Mutating an antibody against 3-hydroxyacyl-ACP dehydratase

The target is 3-hydroxyacyl-ACP dehydratase from Bacteroidota.

Target sequence: MKKLFTIESVTATEPGNFRATARLNTTHEVFQGHFPEVPILPGVCSLYLIRICTETILGKKLQYVAVGTCKFSSVVEPLREETLLMNAKTEVQEETNEIKVSAELQYGTHPVLKMQALMKEVGI

Starting antibody Fv, with heavy chain (HC) and light chain (LC) each numbered sequentially: VH: EVQLQQSGPELVKPGASVKMSCKASGYTSTDDWMHWNKQSHGKSLEWIGYIIPGATYNGYNHKFKGKATLTVDKSSSTAYMDVRTLTSEDSAVYYCGRSDFNSNTYWGQGTTLTVSS VL: DVLMTQTPLSLPVSLGDQASISCRSSQTDDPFIDDETLEWYLQKPGQSPKLLIYKISNRESGVPDRFSGSGSGTDFTLKISRVEAEDLGVYYCFQNLYGRQTFGGGTKLEIK

Predicted structure:
Amino acid sequence: MKKLFTIESVTATEPGNFRATARLNTTHEVFQGHFPEVPILPGVCSLYLIRICTETILGKKLQYVAVGTCKFSSVVEPLREETLLMNAKTEVQEETNEIKVSAELQYGTHPVLKMQALMKEVGI
Amino acid sequence: EVQLQQSGPELVKPGASVKMSCKASGYTSTDDWMHWNKQSHGKSLEWIGYIIPGATYNGYNHKFKGKATLTVDKSSSTAYMDVRTLTSEDSAVYYCGRSDFNSNTYWGQGTTLTVSS
Amino acid sequence: DVLMTQTPLSLPVSLGDQASISCRSSQTDDPFIDDETLEWYLQKPGQSPKLLIYKISNRESGVPDRFSGSGSGTDFTLKISRVEAEDLGVYYCFQNLYGRQTFGGGTKLEIK
Repeated sequence: MKKLFTIESVTATEPGNFRATARLNTTHEVFQGHFPEVPILPGVCSLYLIRICTETILGKKLQYVAVGTCKFSSVVEPLREETLLMNAKTEVQEETNEIKVSAELQYGTHPVLKMQALMKEVGI
Repeated sequence: EVQLQQSGPELVKPGASVKMSCKASGYTSTDDWMHWNKQSHGKSLEWIGYIIPGATYNGYNHKFKGKATLTVDKSSSTAYMDVRTLTSEDSAVYYCGRSDFNSNTYWGQGTTLTVSS
Repeated sequence: DVLMTQTPLSLPVSLGDQASISCRSSQTDDPFIDDETLEWYLQKPGQSPKLLIYKISNRESGVPDRFSGSGSGTDFTLKISRVEAEDLGVYYCFQNLYGRQTFGGGTKLEIK
């Protein structure tokens, strides 16, 4: 019943920049995978959260066009309740109207994901 | 404490445009979401869209794209909504509301728009 | 688009009665995101809506404890344990889903 994320805030910081916070359900079945003693947040779940927060702040439905660099840095510790913190920058690419997104995701003080990607509005 | 003061009632003819305002007091207005909602007489509220003044983000309900335009004047902490090409179906009370994303929404008192030939 | 369906549309009561209002969201089940944005508002004639309950079950400051919210998934309930005259008006459920706001159709709480 309880899902993986609860988004608690999405806030504009500077033109083109936003920050988001989310609670992580540390008991979610996704953490019962290959290494139950050392749980890992799958990258696809992190990419999903980044897209939803980007859609929220931009007021658009988006899809990934390409994921460029994507670096996983840390394991999530499910027994320790912390905030997922996202810091992101968006830039519209003038020639294509695609949106370049650079995002960093942390769990507490631990980095989870750092990535760059291109997104486009759905139906354009 | 945030307070939102909306402009007074408007009586306009079909085909005209109207610009209504929502002035915030009690904080700096750059980071919170300003939402606009329409309430036709005897009906529920319809969400029009939002604007975030500090970063110039905005988004619209598709139903109101091209009909309503949201802007902000940061120096006066005032948000504006322009509604164009008015018809009698645009007659409603329009509310601005400010949300901190955590569901605590502050509402203006409403601006009554009457579109009458 | 998300639709919020409230039942009943009208709820006649006597003062002191318990009242119960239901809200159903048409939101498709998101695979990863929990939605805790469900709110309840009361609107009295000539006034803007006023927040009663946020995040499904939390009472806003100054709201009497006779108001309680509950629910999960797509089904939510507002209960008033003992209706008072000041509770009369139109109740709305509401969701703020990723910056997009949706209101229910309203339930008028009125005296029999």

All structures and outcomes here come from computation rather than measurement.

Trial 1 changes HC phenylalanine 101 to methionine. Engineered into the starting parent sequence, this mutation is predicted to loosen binding. The phenylalanine ring lies against target Ile7, Glu8, Ser9, Val10 and Thr56. Methionine reaches all of these except Glu8, and a salt bridge from LC Glu36 to target Arg23 also disappears. A flat, rigid ring probably covers this patch better than a flexible chain, and Phe101 stays.

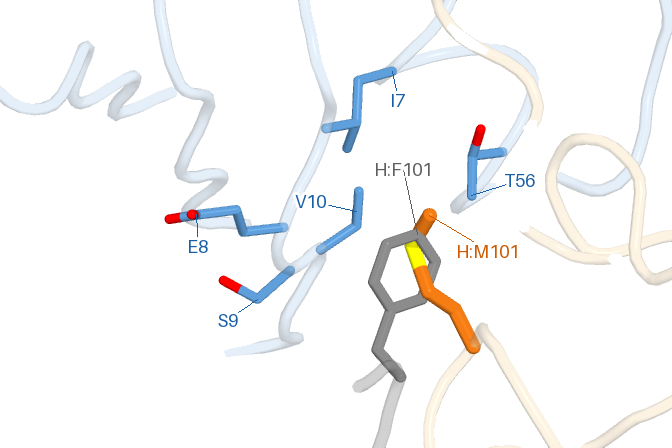
HC phenylalanine 101 to methionine, with the old side chain gray, the new one orange, and target Ile7, Glu8, Ser9, Val10 and Thr56 blue. Each close-up shows one of several predicted models, with close polar atoms joined by dashes; the discussion ignores those that don't recur across predictions.

Trial 2 combines HC alanine 55 to glycine with LC isoleucine 33 to valine. With these mutations, predicted affinity stays about level. Glycine gives up only a faint touch on target Ala12 and Pro15. Valine keeps isoleucine's contacts with target Phe5, Ile7 and Tyr48 and adds Ile52, so this hydrophobic site seems to accept a slightly smaller branched residue. Neither mutation is kept.

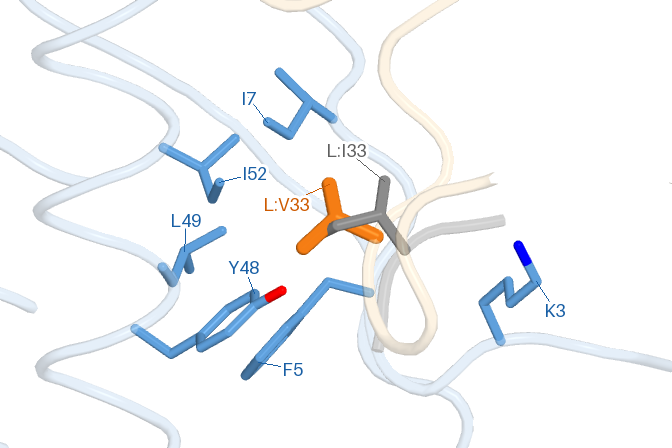
LC isoleucine 33 to valine, among target Phe5, Ile7, Tyr48 and Ile52.

Trial 3 changes LC tyrosine 98 to arginine. The variant's modelled grip on the target is tighter than before. Tyrosine rests on target Ile7, Ile52 and Thr56, while arginine meets only Ile52 and Thr56, perhaps through its aliphatic stem. It forms no salt bridge, and the one between LC Glu36 and target Arg23 is lost, so the contacts do not explain the gain. Arg98 joins the parent sequence.

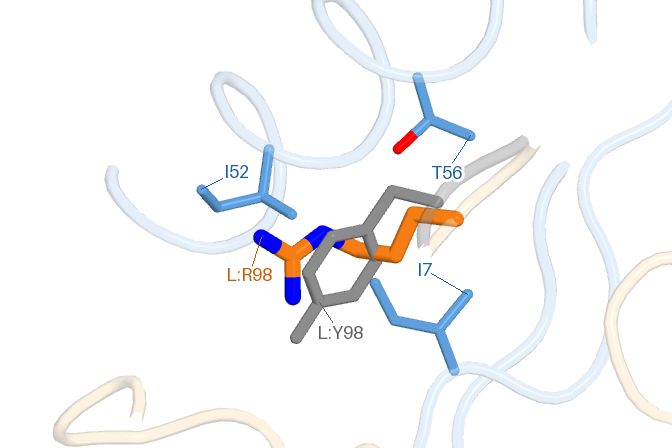
LC tyrosine 98 to arginine, beside target Ile7, Ile52 and Thr56.

Trial 4 looks at HC tyrosine 50 to lysine with HC tyrosine 57 to arginine. The prediction is greatly reduced binding. In the parent sequence, Tyr50 hydrogen bonds to the backbone of target Ile57 and Gly59. HC Tyr57 lies among target Ala12, Gly16, Asn17, Phe18, Ile57 and Leu58, with hydrogen bonds to Gly16, Asn17 and Thr90. The variant cannot be placed reliably on the target. Flexible cations may be poor substitutes for these rings, though their separate effects are unknown. Both tyrosines stay.

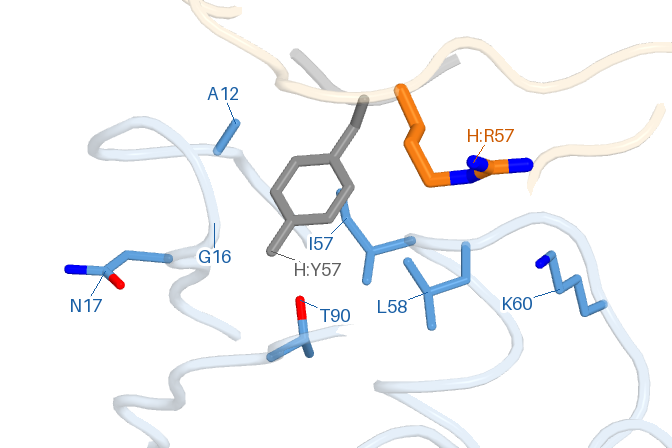
HC tyrosine 57 to arginine, overlaid on the parent's pose near target Ala12, Gly16, Leu58 and Thr90.

Trial 5 pairs LC aspartate 29 to glutamate with LC phenylalanine 32 to leucine. Carrying both, the antibody is expected to attach more firmly. Asp29 only grazes target Lys3 in the parent sequence, whereas the longer glutamate lies against it and forms a salt bridge. Leu32 retains the backbone hydrogen bonds to target Leu4 and Phe5, and extends its packing from Leu4 and Tyr48 to include Phe5 and Cys45. Better reach, better hydrophobic fit or both could be responsible. Both mutations are carried forward.

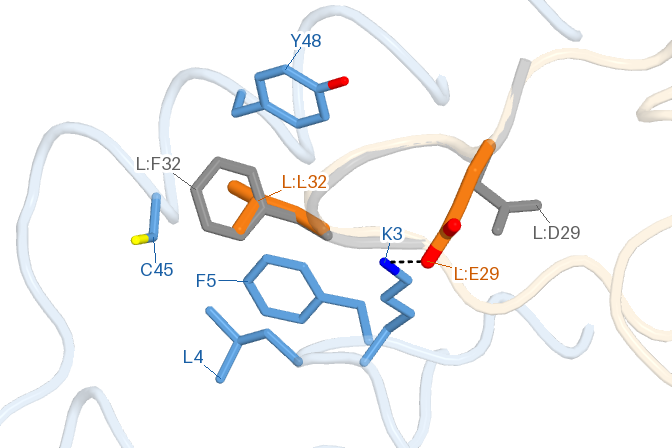
LC phenylalanine 32 to leucine and aspartate 29 to glutamate, with target Lys3, Leu4, Phe5, Cys45 and Tyr48.

Trial 6 introduces HC tryptophan 33 to glutamate and LC isoleucine 33 to alanine. Built into the parent sequence, they loosen predicted binding severely. HC Trp33 hydrogen bonds to the backbone of target Val10 and covers Thr56 and Ile57, while LC Ile33 nestles among target Phe5, Ile7, Tyr48 and Ile52. No trustworthy binding arrangement emerges for the variant, plausibly because both chains lose hydrophobic bulk and glutamate lacks tryptophan's hydrogen bond donor. The pair is dropped.

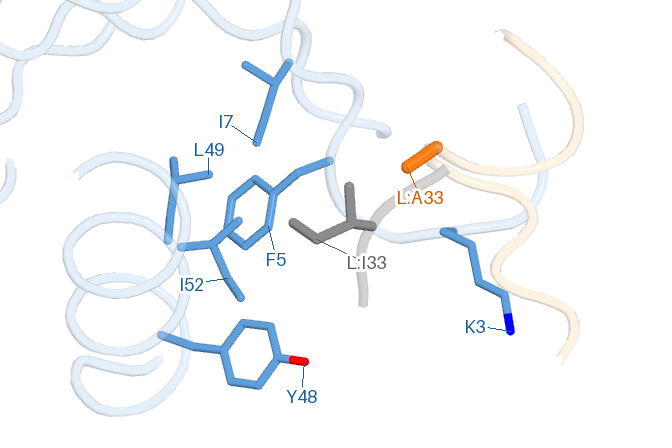
LC isoleucine 33 to alanine, overlaid on the parent's pose with target Phe5, Ile7, Tyr48 and Ile52.

Trial 7 changes LC leucine 32 to methionine. In this case, affinity is expected to stay put. Methionine keeps the backbone hydrogen bonds to target Leu4 and Phe5 and still meets Phe5, Cys45 and Tyr48, although packing against Leu4 is lost. Either aliphatic side chain appears to suit this site, and the parent sequence keeps leucine.

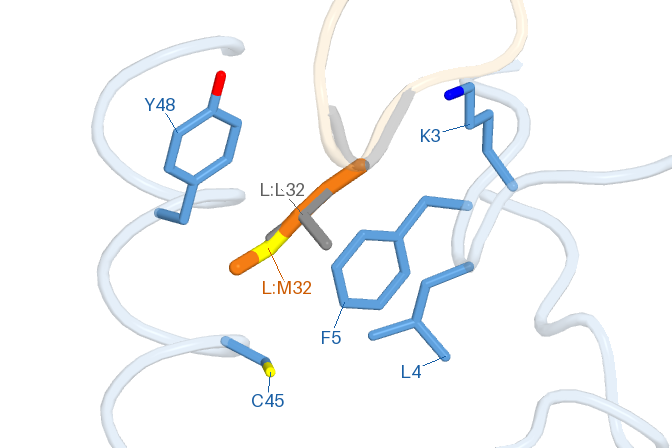
LC leucine 32 to methionine, near target Leu4, Phe5, Cys45 and Tyr48.

Trial 8 combines HC phenylalanine 101 to aspartate with LC arginine 98 to isoleucine. This variant's computed grip is far looser. In the parent sequence, Phe101 spans target Ile7 through Val10 and Thr56, and Arg98 leans on target Ile52 and Thr56. The variant's position is too uncertain to assign new contacts. A small charged group in place of the ring is a likely cost, but the LC mutation may contribute too. Neither is kept.

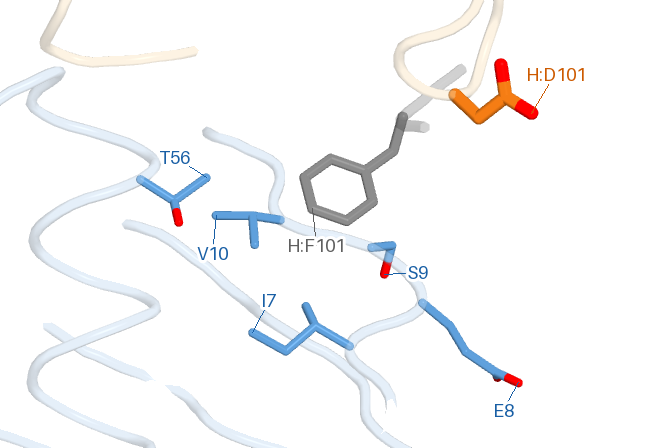
HC phenylalanine 101 to aspartate, overlaid on the parent's pose beside target Ile7 through Val10 and Thr56.

Trial 9 examines HC phenylalanine 101 to tyrosine. The prediction is essentially unchanged binding. Tyrosine covers the same target residues, Ile7 through Val10 and Thr56, and its hydroxyl gains no hydrogen bond to the target. Set beside the methionine result, this suggests that the aromatic ring is the useful feature. Phe101 remains.

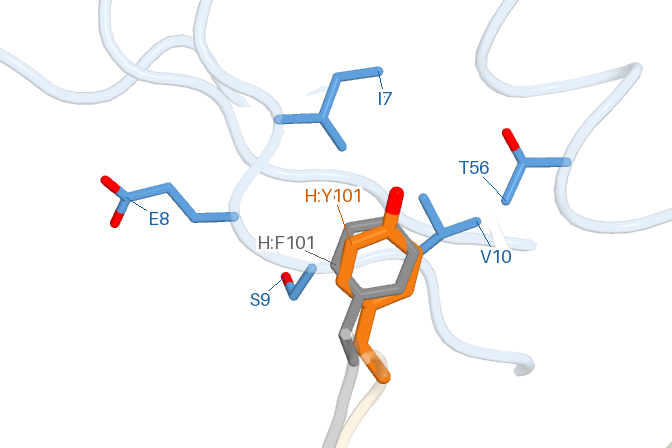
HC phenylalanine 101 to tyrosine, against target Ile7 through Val10 and Thr56.

Trial 10 pairs HC tryptophan 33 to phenylalanine with HC phenylalanine 101 to tyrosine. With both aboard, the antibody is predicted to attach less firmly. Tyr101 again preserves its contacts, but Phe33 loses the hydrogen bond to target Val10 and the contact with Ile57, and only brushes Val10 and Thr56. HC Tyr50 and Tyr57 also lose hydrogen bonds to the target backbone. Since Tyr101 alone is neutral, the likely cause is the loss of tryptophan's larger ring and its NH donor. The parent sequence stands.

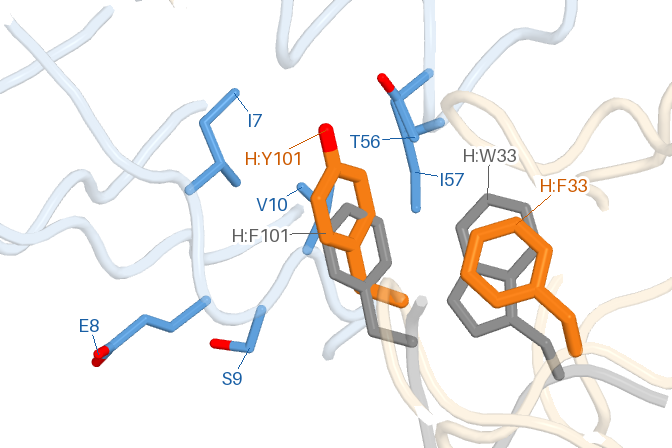
HC phenylalanine 101 to tyrosine and tryptophan 33 to phenylalanine, with target Ile7 through Val10, Thr56 and Ile57.

Trial 11 changes LC isoleucine 33 to leucine. Placed in the parent sequence, this mutation sharply loosens modelled binding. Leucine still touches target Phe5 and Ile7 but no longer reaches Tyr48 or Ile52. LC Asp30, Leu32 and Arg98 also lose their packing against target Tyr48, Cys45 and Ile52, respectively. Leucine matches isoleucine in size, so shape probably matters here: isoleucine and the valine tolerated in trial 2 both branch at the beta carbon, while leucine branches farther out. Ile33 stays.

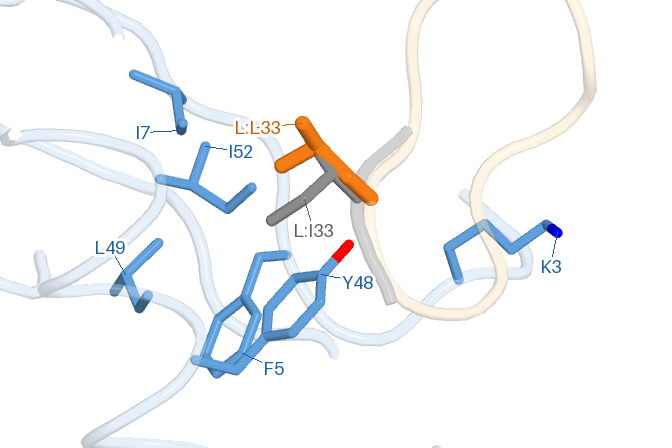
LC isoleucine 33 to leucine, among target Phe5, Ile7, Tyr48 and Ile52.

Trial 12 combines LC aspartate 30 to tyrosine with LC isoleucine 33 to alanine. With these mutations, predicted affinity falls steeply. Asp30 ordinarily hydrogen bonds to target Lys3 and Tyr48, and Ile33 fills the adjoining hydrophobic site. The variant finds no dependable placement. Alanine probably leaves that site underfilled, and tyrosine may not reproduce aspartate's bond to Tyr48, but the effects cannot be separated. Both are discarded.

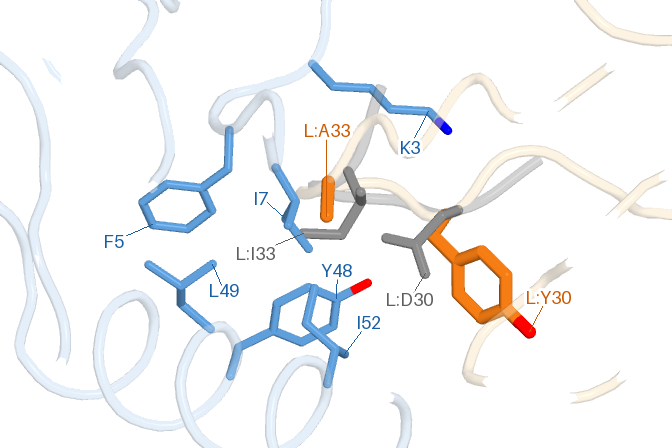
LC isoleucine 33 to alanine and aspartate 30 to tyrosine, with target Lys3, Phe5, Ile7, Tyr48 and Ile52.

Trial 13 makes HC tyrosine 50 to phenylalanine and LC aspartate 34 to arginine. The variant's predicted grip is looser than before. Lacking the hydroxyl, Phe50 touches target Gly59 but cannot hydrogen bond to the backbone there or at Ile57. Arg34 keeps the backbone pairing with target Phe5, yet loses contact with Met1 and the hydrogen bond to Lys2, and brings a positive charge near target Arg23. Lost bonds and repulsion could both contribute, and neither mutation is kept.

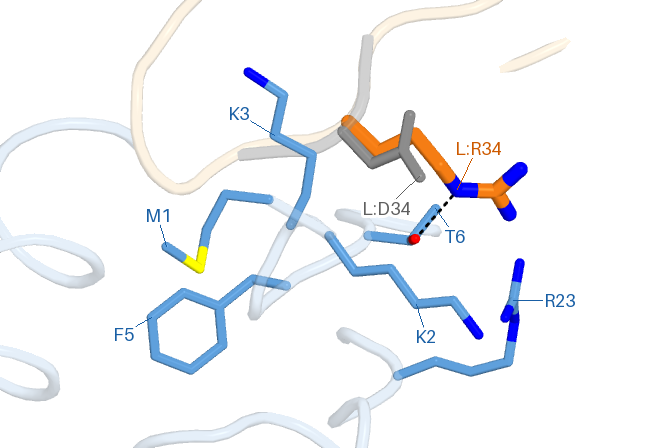
LC aspartate 34 to arginine, near target Met1, Lys2, Lys3, Phe5 and Arg23.

Trial 14 looks at HC tyrosine 57 to aspartate. The prediction is reduced binding. Tyrosine reaches target Ala12, Gly16, Ile57 and Leu58, whereas aspartate meets only Leu58. HC Trp33 loses contact with target Ile57 and HC Tyr50 loses its hydrogen bonds, which suggests that the ring helps seat its neighbors. A new bond from HC Asn102 to the backbone of target Ile7 apparently cannot compensate. Tyr57 stays.

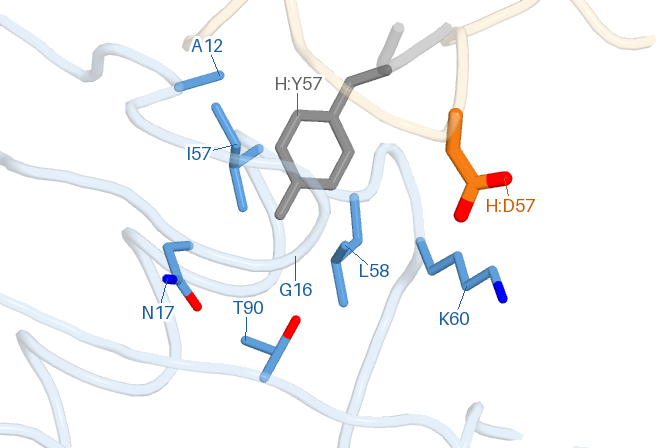
HC tyrosine 57 to aspartate, beside target Ala12, Gly16, Ile57 and Leu58.

Trial 15 pairs LC glutamate 29 to aspartate with LC leucine 32 to arginine. Carrying these, the antibody is expected to attach much less firmly. Asp29 keeps the salt bridge to target Lys3, though not the packing. Arg32 loses packing against target Leu4, Phe5 and Cys45 and the backbone bond to Leu4, and sits near the like charge of target Arg51. LC Ile33 and HC Phe101 shed contacts too. A cation in this hydrophobic site seems the larger problem, although it is not tested alone. The parent sequence is unchanged.

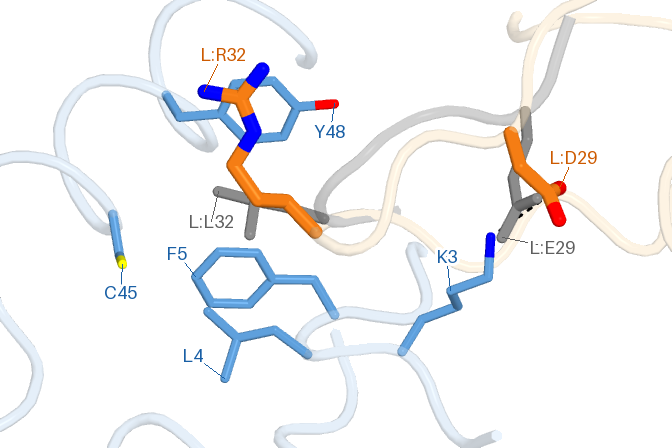
LC leucine 32 to arginine and glutamate 29 to aspartate, with target Lys3, Leu4, Phe5, Cys45 and Tyr48.

Trial 16 introduces HC asparagine 58 to leucine and LC aspartate 30 to glutamate. Engineered into the parent sequence, they roughly preserve predicted binding. Either residue at HC position 58 merely skims target Leu58. Glu30 keeps the hydrogen bonds to target Lys3 and Tyr48 and shifts its packing from Tyr48 to Ile52. It gains a salt bridge to target Lys61 but approaches target Glu55, so attraction and repulsion may cancel. Neither mutation is kept.

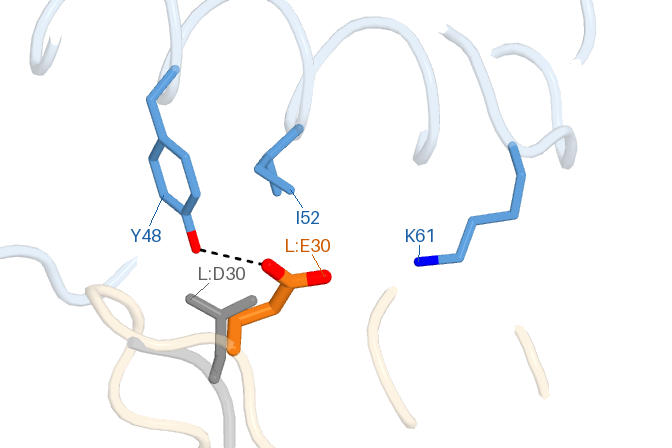
LC aspartate 30 to glutamate, near target Tyr48, Ile52 and Lys61.

Trial 17 combines HC alanine 55 to glycine with LC leucine 38 to tyrosine. With this pair, predicted affinity rises. Ala55 only grazes target Ala12, Glu14 and Pro15, while Gly55 forms a backbone hydrogen bond with target Gly16, and HC Tyr50 settles against target Gly59. LC position 38 has no consistent target contact before or after. Glycine's flexibility may let its loop approach more closely, but it makes no such bond in trial 2, so an indirect role for Tyr38 remains possible. Both mutations are kept.

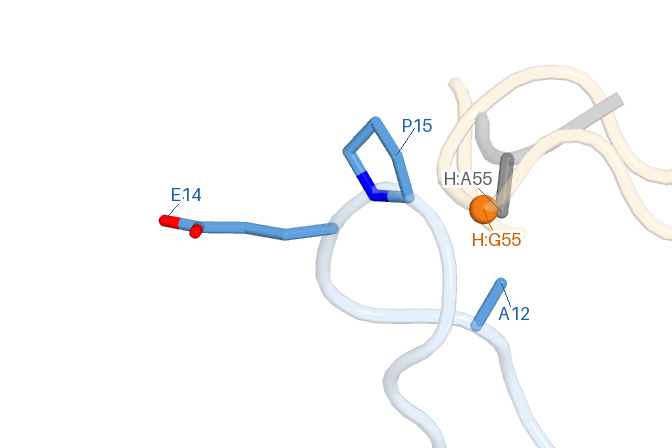
HC alanine 55 to glycine, beside target Ala12, Glu14 and Pro15.

The best design overall carries HC Gly55 and LC Glu29, Leu32, Tyr38 and Arg98. Its interface is modelled with confidence, and its predicted binding is far better than that of the starting antibody.

Final sequence: VH: EVQLQQSGPELVKPGASVKMSCKASGYTSTDDWMHWNKQSHGKSLEWIGYIIPGGTYNGYNHKFKGKATLTVDKSSSTAYMDVRTLTSEDSAVYYCGRSDFNSNTYWGQGTTLTVSS VL: DVLMTQTPLSLPVSLGDQASISCRSSQTEDPLIDDETYEWYLQKPGQSPKLLIYKISNRESGVPDRFSGSGSGTDFTLKISRVEAEDLGVYYCFQNLRGRQTFGGGTKLEIK

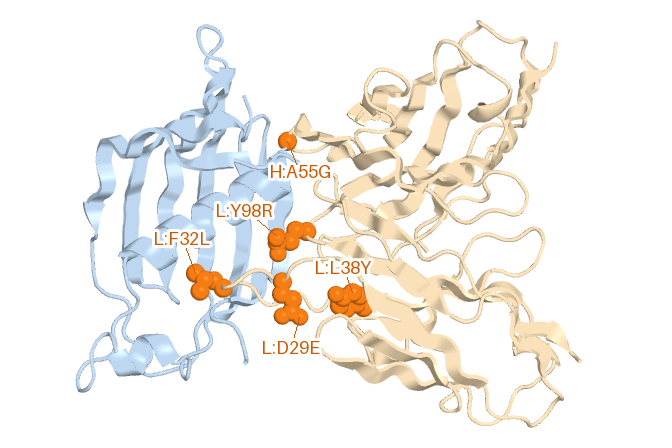
The final complex, with the target pale blue, the antibody pale orange, and side chains that differ from the start as orange spheres.

Against this target, the predictions favor aromatic residues on the HC: tryptophan at 33 to bond to the backbone of target Val10, tyrosines at 50 and 57 to combine packing with hydrogen bonds, and phenylalanine or tyrosine at 101 to cover the target strand from Ile7 to Val10.

On the LC, they favor a loop that pairs with the backbone of target Leu4 and Phe5, presenting leucine or methionine at 32 and a beta-branched hydrophobic residue at 33. Acidic residues at 29, 30 and 34 suit the region around target Lys3 and Tyr48. Arginine is preferred to tyrosine at LC 98 for reasons the contacts leave open, and HC Gly55 with LC Tyr38 is supported as a pair.

The predictions disfavor trading the HC rings for charged or flexible side chains, and placing leucine at LC 33. Variants with alanine at LC 33, or with arginine at LC 32 or 34 near the target's own arginines, also fare poorly, although each carries a second mutation.